Interviewer: What chemical problem does this site on a GCN5-related N-acetyltransferase from Desulfovibrionaceae pose?

Designer: Its helices present a tryptophan and other nonpolar side chains beside several glutamates and an arginine. A binder has to cover a greasy patch while accommodating the charges around it. All structures and binding changes here are computed predictions, not measurements.

Interviewer: The target sequence is: MSEPEIVPMDIEFGDELAVEDVRTLCALAAETRFFSEEEVLIVEELAWAAITEGEESGYHFLLARPAGDRQAAPVGFACFGQVPCTCGSWDLYWIVVDQAMQGHGLGRRILRESERRVLALGGRKMFLETSSREQYTPTRGFYEACGYRLESRLLDYYDRGEDCHIYTRTLD

The starting minibinder, 63 residues long, is: MSRRLVEILAREYLRITRMMAGELGEPPSELDMAIYRYIMEKAEENPKFKEIFIEILEELKRQ

A model of the two together, with the target as the first chain:
């Protein structure tokens, strides 16, 4: 088989967050089942901060949409921001991908575009936090496959027996 | 319910309703009306949001 058995969906990335996107981002996060109701409210809060305050909010949203339709709902997103009082340290808060888009490498594409934009903004190093719980083993594997390394473990950070794993990547 | 989220939306609501009332020298933009619709829909769908929203609106009006 040469090429066309699986055609990757064309994706366009953008940093403009419209009012109409907010419910979609919250729904995408909720559908992962890794977000509590409280965490989905934080997504909504940060989205509204970004809409109303712009770059001064400190929250950068990157939206992935099907190419060629500016009205299409996002099928994935990331949110990231500079770590206060540092020179070039940036946090990746979330990467979320529509379940229907699983298996298309969209998560990796969103991560790489986020890194590219952070680098363009003067970022030197990307940081992210995840949990030691078994349900997060695929998440840790994803970041490791993308060249992130485990830099620190904070024992019992989330709860007794549940550590925070801090993964990092130096941007070039 | 995030109180910060409700405060953000309440401040936008006050600004937009003053524009609708002619108090700020220009009418609401298309973006302003989209924000207003979002707020009204959320208040209709979510009694907790509406309760806190009204409380915060009253606080903001006293400033």
């Amino acid at each position: 088989m040469s090429e066309p058995e699986i055609v990757p969906m064309d994706i366009e990335f953008g940093d403009e967050l419209a009012v109409e996107d907010v419910r979609t981002l919250c729904a995408l996060a909720a559908e992962t089942r890794f977000f509590s109701e409280e965490e989905v409210l934080i997504v909504e809060e940060l989205a509204w901060a970004a809409i109303t305050e712009g770059e001064e909010s400190g929250y950068h949203f990157l939206l992935a949409r099907p190419a060629g339709d500016r009205q299409a709902a996002p099928v994935g997103f990331a949110c990231f921001g500079q770590v206060p009082c540092t020179c070039g340290s940036w946090d990746l808060y979330w990467i979320v991908v529509d379940q229907a888009m699983q298996g298309h490498g969209l998560g990796r594409r969103i991560l790489r575009e986020s890194e590219r934009r952070v680098l363009a903004l003067g970022g030197r190093k990307m940081f992210l936090e995840t949990s030691s719980r078994e349900q997060y083993t695929p998440t840790r594997g994803f970041y490791e496959a993308c060249g992130y390394r485990l830099e620190s473990r904070l024992l019992d950070y989330y709860d007794r027996g549940e550590d925070c794993h801090i993964y990092t990547r130096t941007l070039d | 319910m995030s109180r910060r989220l409700v405060e953000i939306l309440a401040r936008e609501y006050l600004r937009i309703t003053r524009m609708m009332a002619g108090e700020l020298g220009e009418p609401p933009s298309e973006l302003d009306m989209a924000i207003y619709r979002y707020i009204m829909e959320k208040a209709e769908e979510n009694p907790k949001f509406k309760e806190i929203f009204i409380e915060i609106l009253e606080e903001l009006k006293r400033q």

Each variant is compared with the parent, the best design so far. Will changing binder Ala34 to Leu let it engage the target more strongly?

Designer: No, far less strongly, by prediction. Ala34, on the binder's second helix, rests against target Val19. With leucine there is no reliable bound arrangement, which suggests too little room for the larger side chain.

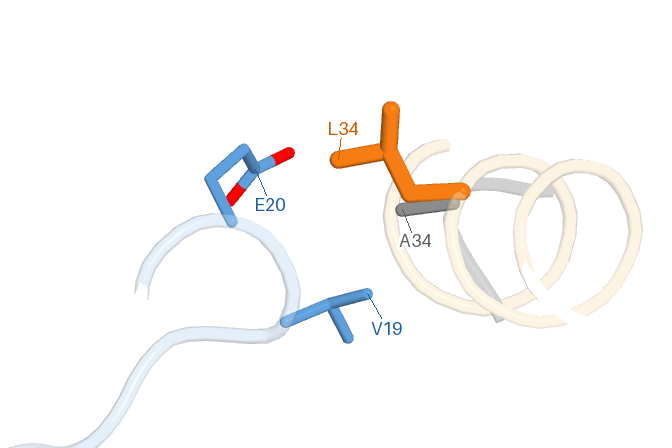
Ala34 to Leu is laid onto the parent's pose, with the old side chain gray, the new one orange, and target Val19 and Glu20 blue. Here and below, any dashes link polar atoms that lie close in one sampled model; a bond that most other predictions lack is treated as absent in the text.

Interviewer: Is binder Leu5 to Phe an upgrade or a downgrade?

Designer: A large predicted downgrade. Leu5, on the first helix, lies against target Glu44, Glu45 and Trp48. The variant cannot be placed with confidence. Phenylalanine is still hydrophobic, but its broad, rigid ring may fit this space poorly.

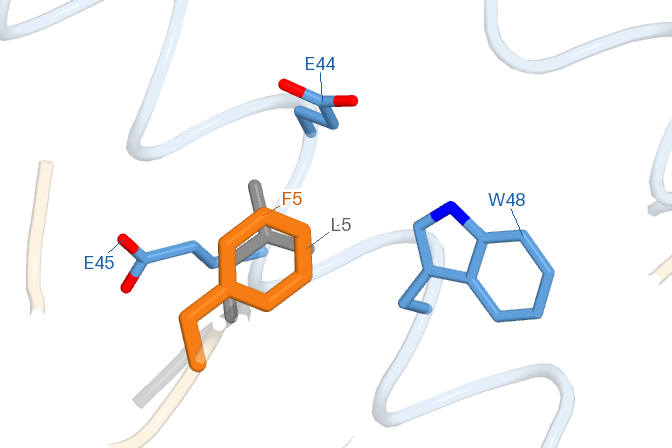
Leu5 to Phe is shown with target Glu44, Glu45 and Trp48.

Interviewer: With Leu5 to Phe and Ile35 to Val together, would the binder hold on more firmly?

Designer: No, its expected hold is much weaker. Leu5 and Ile35 meet target Trp48 from different helices, so both edits could disturb the fit around that ring. The variant's placement is uncertain, and the valine evidently does not rescue the phenylalanine.

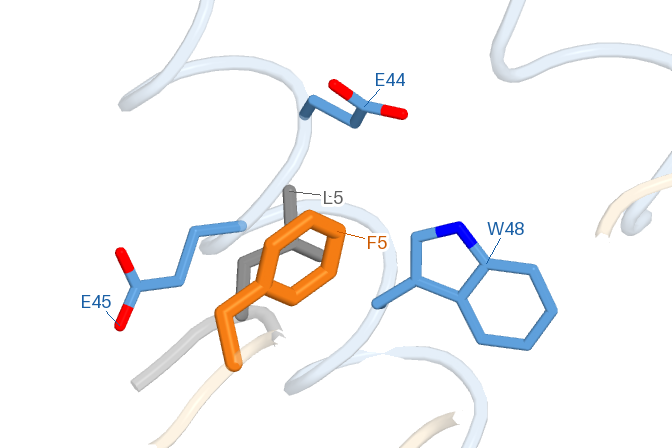
Leu5 to Phe, one edit of this pair, appears beside target Glu44, Glu45 and Trp48.

Interviewer: Do binder Ile8 to Gln and Leu31 to Trp make the association less stable?

Designer: Yes, far less stable in the prediction. Ile8, on the first helix, contacts target Ala49 and Thr52, while Leu31, on the second, only grazes target Val19. No dependable complex emerges. Added polarity at 8 or added bulk at 31 could be responsible.

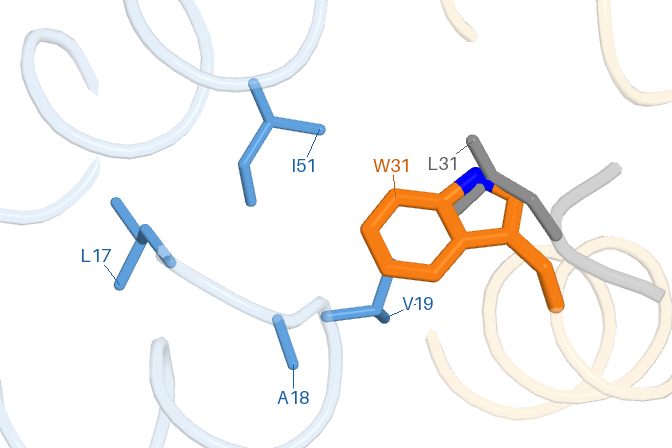
Leu31 to Trp is shown near target Val19 and Ile51.

Interviewer: Is pairing Arg4 to Asp with Glu45 to Asp in the binder harmful or helpful?

Designer: Very harmful to predicted binding. Binder Arg4 forms salt bridges with target Glu45 and Glu53, and the binder's own Glu45 pairs with target Arg23. The variant has no clear placement. Asp4 may repel the target's acids, and the shorter Asp45 may not reach its partner.

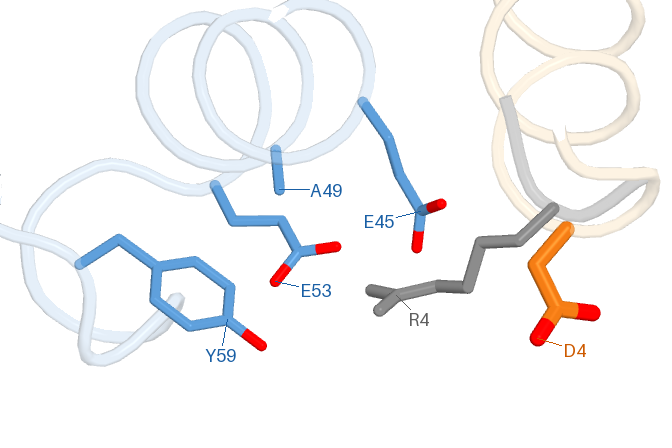
Arg4 to Asp is laid onto the parent's pose near target Glu45 and Glu53.

Interviewer: How would you categorise binder Ile8 to Ser with Tyr38 to His?

Designer: As strongly affinity-reducing, by prediction. Tyr38, on the second helix, sits against target Val19, Val22 and Trp48 and hydrogen-bonds to Glu44 and Trp48. Histidine probably cannot span those partners, and serine offers less nonpolar surface than Ile8. The complex is too uncertain to show what survives.

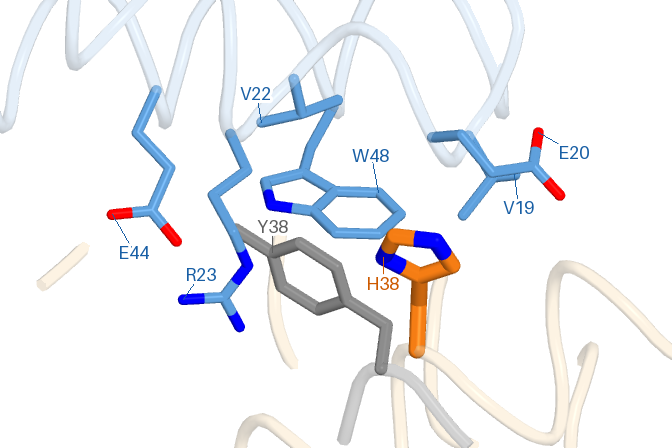
Tyr38 to His appears among target Val19, Val22, Glu44 and Trp48.

Interviewer: Will Glu12 to Asn let the binder engage more strongly?

Designer: Yes, more strongly as modelled, and this variant becomes the parent. Both side chains lie against target Thr52 from the first helix, so that contact does not explain the gain. Removing a negative charge near an acidic surface may help.

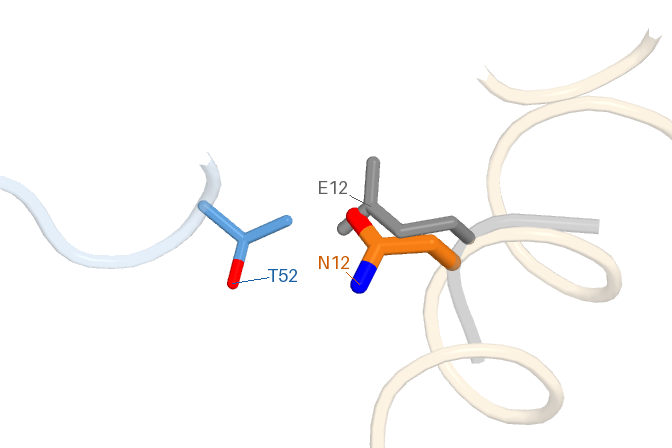
Glu12 to Asn is shown beside target Thr52.

Interviewer: Is binder Ile8 to Arg with Tyr38 to Asn a step up or down?

Designer: A long step down in predicted binding. In this parent, Ile8 touches target Trp48 and Ala49, and Tyr38 keeps its packing and hydrogen bonds. The variant finds no convincing position, perhaps because it loses the aromatic ring, brings charge to a nonpolar contact, or both.

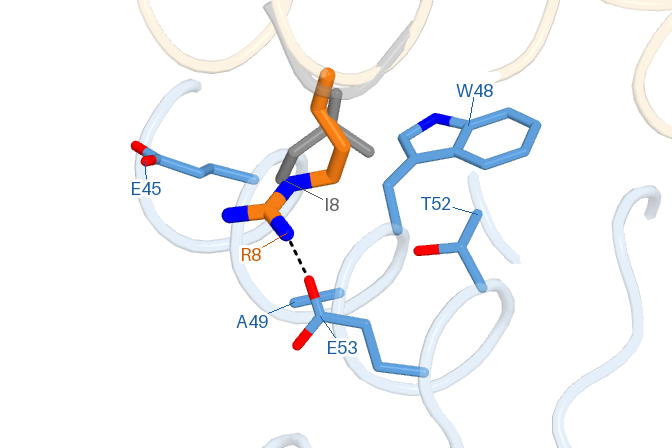
Ile8 to Arg is shown with target Trp48, Ala49 and Glu53.

Interviewer: Would the binder hold more firmly with Arg4 to Lys and Leu5 to Arg?

Designer: No, far less firmly, the prediction says, and where it would sit is unclear. Lysine keeps the charge with which Arg4 pairs with target Glu53, though with less reach. Arg5 puts a charge where leucine lies against target Trp48. That looks more disruptive, but neither edit is tested alone.

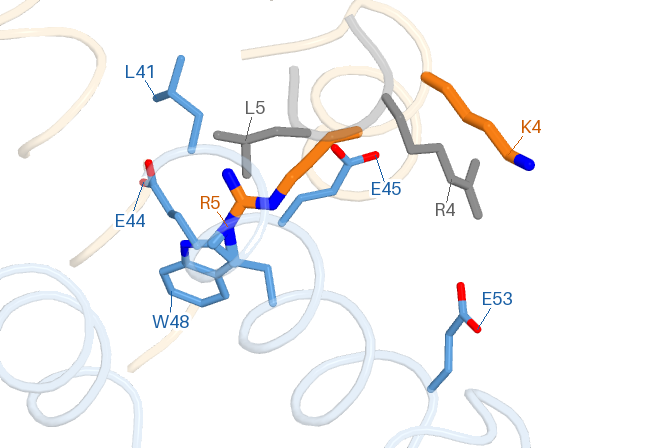
Leu5 to Arg and Arg4 to Lys appear near target Glu44, Glu45, Trp48 and Glu53.

Interviewer: Do binder Glu41 to Asp and Glu45 to Gln destabilise the association?

Designer: Yes, its computed stability falls sharply. In the parent, both second-helix glutamates form salt bridges with target Arg23. Asp41 keeps its bridge, but neutral Gln45 has no lasting contact. Elsewhere, binder Tyr38 gains contact with target Arg23, while binder Arg4 loses its bridge to target Glu53. Weaker charge pairing is a plausible cause.

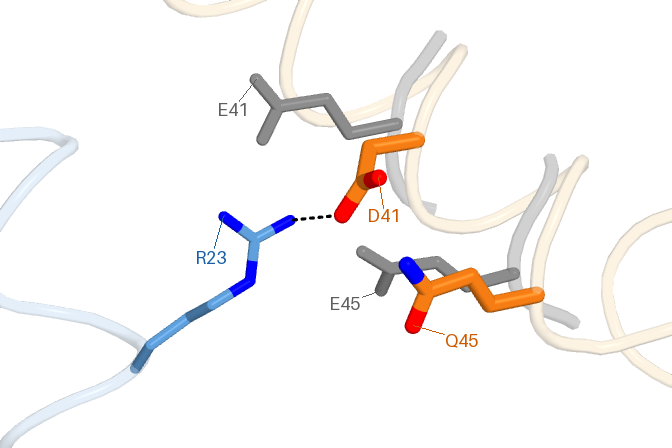
Glu41 to Asp and Glu45 to Gln are shown with target Arg23.

Interviewer: Is binder Ile35 to Val, on its own, harmful or helpful?

Designer: Very harmful, going by the prediction. Ile35 leans against target Trp48, and with valine the binder is no longer reliably placed. Valine is just one carbon smaller, so the packing here seems to need isoleucine's full reach.

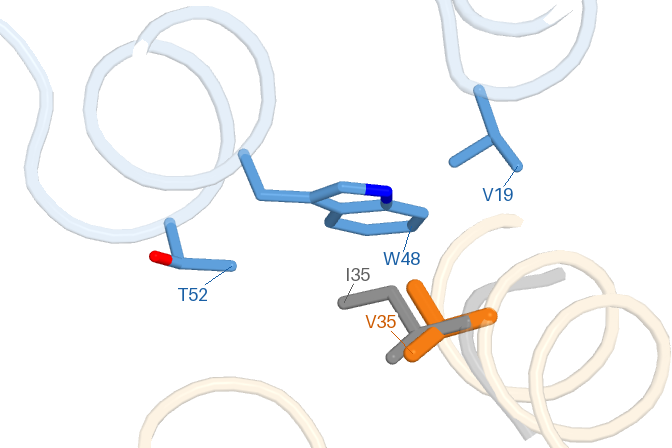
Ile35 to Val appears with target Val19, Trp48 and Thr52.

Interviewer: Does binder Ile8 to Arg alone count as affinity-enhancing, reducing or neutral?

Designer: Strongly reducing, as computed. Arg8 still touches target Trp48 and Ala49 and adds a salt bridge to target Glu53. However, binder Arg4 loses its contacts with target Glu53 and Glu45, and binder Asn12 leaves target Thr52. The arginines may compete for one partner, so a new bridge need not be a net gain.

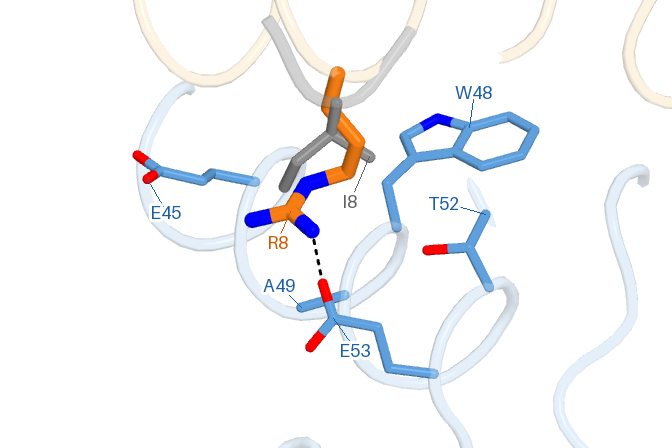
Ile8 to Arg is shown among target Glu45, Trp48, Ala49, Thr52 and Glu53.

Interviewer: Will Leu5 to Asn with Lys42 to His strengthen the binder's engagement?

Designer: No, predicted engagement is far weaker, with no trustworthy complex. Asparagine is a polar substitute for the leucine against target Trp48. Histidine, shorter than lysine and mostly neutral, is unlikely to preserve the salt bridge from Lys42 to target Glu44. Either could matter.

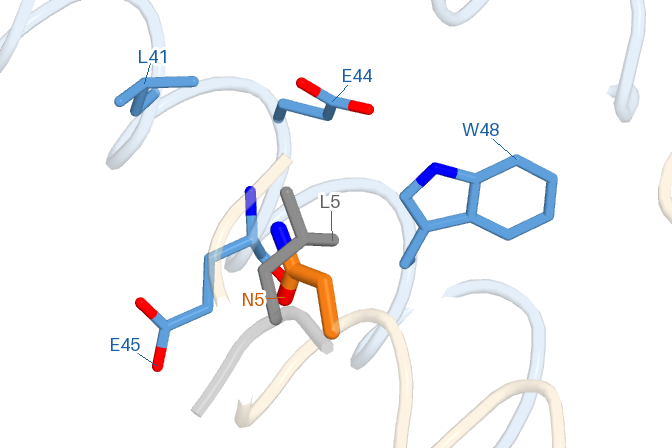
Leu5 to Asn appears beside target Leu41, Glu44, Glu45 and Trp48.

Interviewer: Is binder Ala34 to Ile an upgrade or a downgrade?

Designer: A large downgrade as modelled. Alanine's methyl group meets target Val19, whereas isoleucine leaves the binder's position unresolved. Leucine fares similarly, which points to a size limit where the helices approach each other.

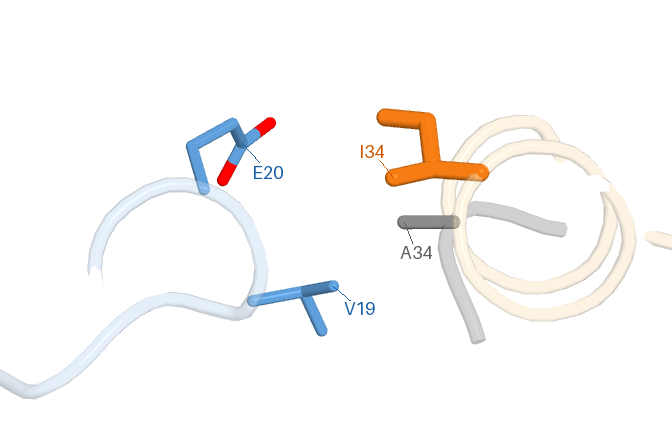
Ala34 to Ile is shown near target Val19 and Glu20.

Interviewer: Would Leu9 to Ser give the binder a firmer hold?

Designer: No, a much looser one is expected. Leu9, on the first helix, is part of the nonpolar cover over target Trp48. Small, polar serine probably leaves the ring more exposed, though there is no reliable complex to confirm it.

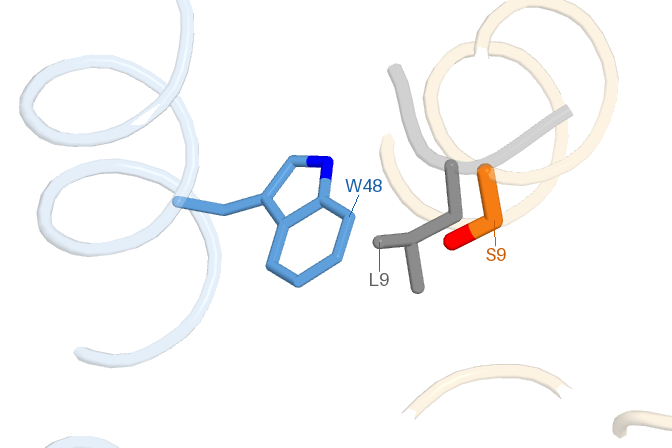
Leu9 to Ser appears beside target Trp48.

Interviewer: Do binder Leu31 to Lys and Lys42 to Arg make the association less stable?

Designer: No, it is predicted to be far more stable, and both edits pass into the new parent. Leu31 only brushes target Val19 and Ile51, whereas Lys31 hydrogen-bonds to the backbone of Ile51. Arg42 retains the salt bridge to target Glu44, perhaps with better geometry from its broad charged group. Either edit, or both, could supply the gain.

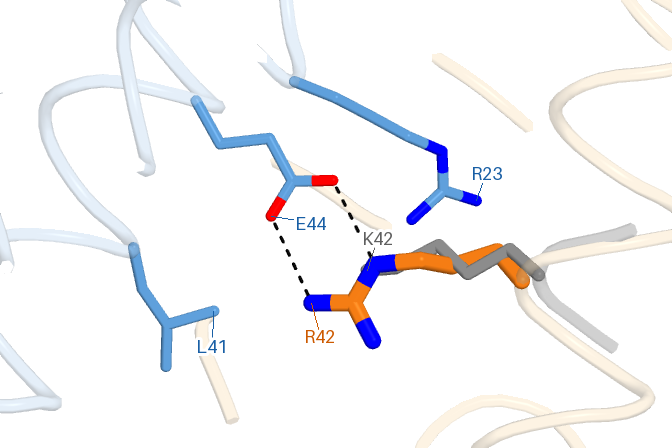
Lys42 to Arg is shown with target Arg23, Leu41 and Glu44.

Interviewer: Is binder Ser2 to Arg harmful or helpful?

Designer: Helpful to predicted binding, so it is carried forward. Ser2, in the loop before the first helix, hydrogen-bonds to target Glu45. Arg2 forms salt bridges with target Glu38 and Glu45 and lies along target Leu41 and Ile42. Its long chain and positive tip appear to suit that mixed surface.

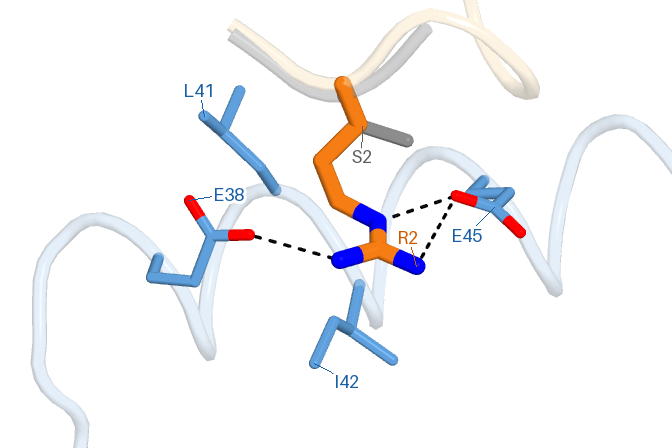
Ser2 to Arg appears with target Glu38, Leu41, Ile42 and Glu45.

Interviewer: How would you categorise binder Arg42 to Met with Glu45 to Asp?

Designer: Affinity-reducing, by prediction, so the parent stays. Uncharged Met42 loses the bridge to target Glu44 and only skims that residue and target Arg23. Asp45 keeps its charge but no longer holds Arg23, probably because it is shorter. The two costs cannot be separated.

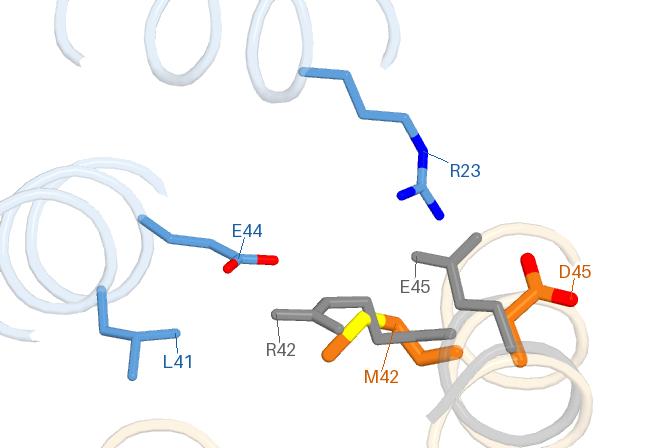
Arg42 to Met and Glu45 to Asp are shown near target Arg23, Leu41 and Glu44.

Interviewer: Which design is best overall?

Designer: The one carrying Ser2 to Arg, Glu12 to Asn, Leu31 to Lys and Lys42 to Arg. It is predicted to bind far better than the start, with a confidently modelled interface.

Its sequence is: MRRRLVEILARNYLRITRMMAGELGEPPSEKDMAIYRYIMERAEENPKFKEIFIEILEELKRQ

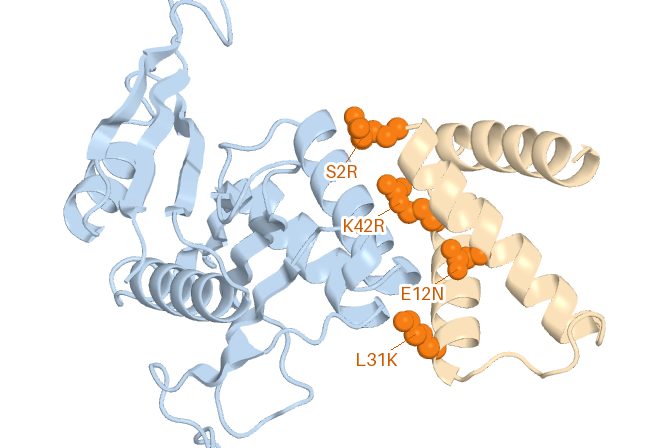
The whole final complex shows the target in pale blue, the binder in pale orange, and side chains that differ from the start as orange spheres.

Interviewer: What does this target want from a binder?

Designer: The predictions favor a closely fitted nonpolar cluster around target Trp48, made of binder Leu5, Ile8, Leu9 and Ile35, with a small Ala34 against target Val19. Binder Tyr38 adds ring packing and hydrogen bonds, although it is only ever changed alongside another residue.

Around that core, they favor long, complementary charged side chains: binder Arg2 toward target Glu38 and Glu45, binder Arg4 toward target Glu53, and binder Glu41 and Glu45 toward target Arg23. They also favor neutral Asn12 over glutamate, and Lys31 with Arg42 as a pair, reaching the target's Ile51 backbone and Glu44 respectively.

They argue against bulk at binder position 34, phenylalanine at 5, smaller side chains at 9 or 35, and arginine at 8. Combinations that shorten or neutralise the salt-bridging residues also fare poorly. The favored designs keep the nonpolar core intact and add polar contacts at its rim.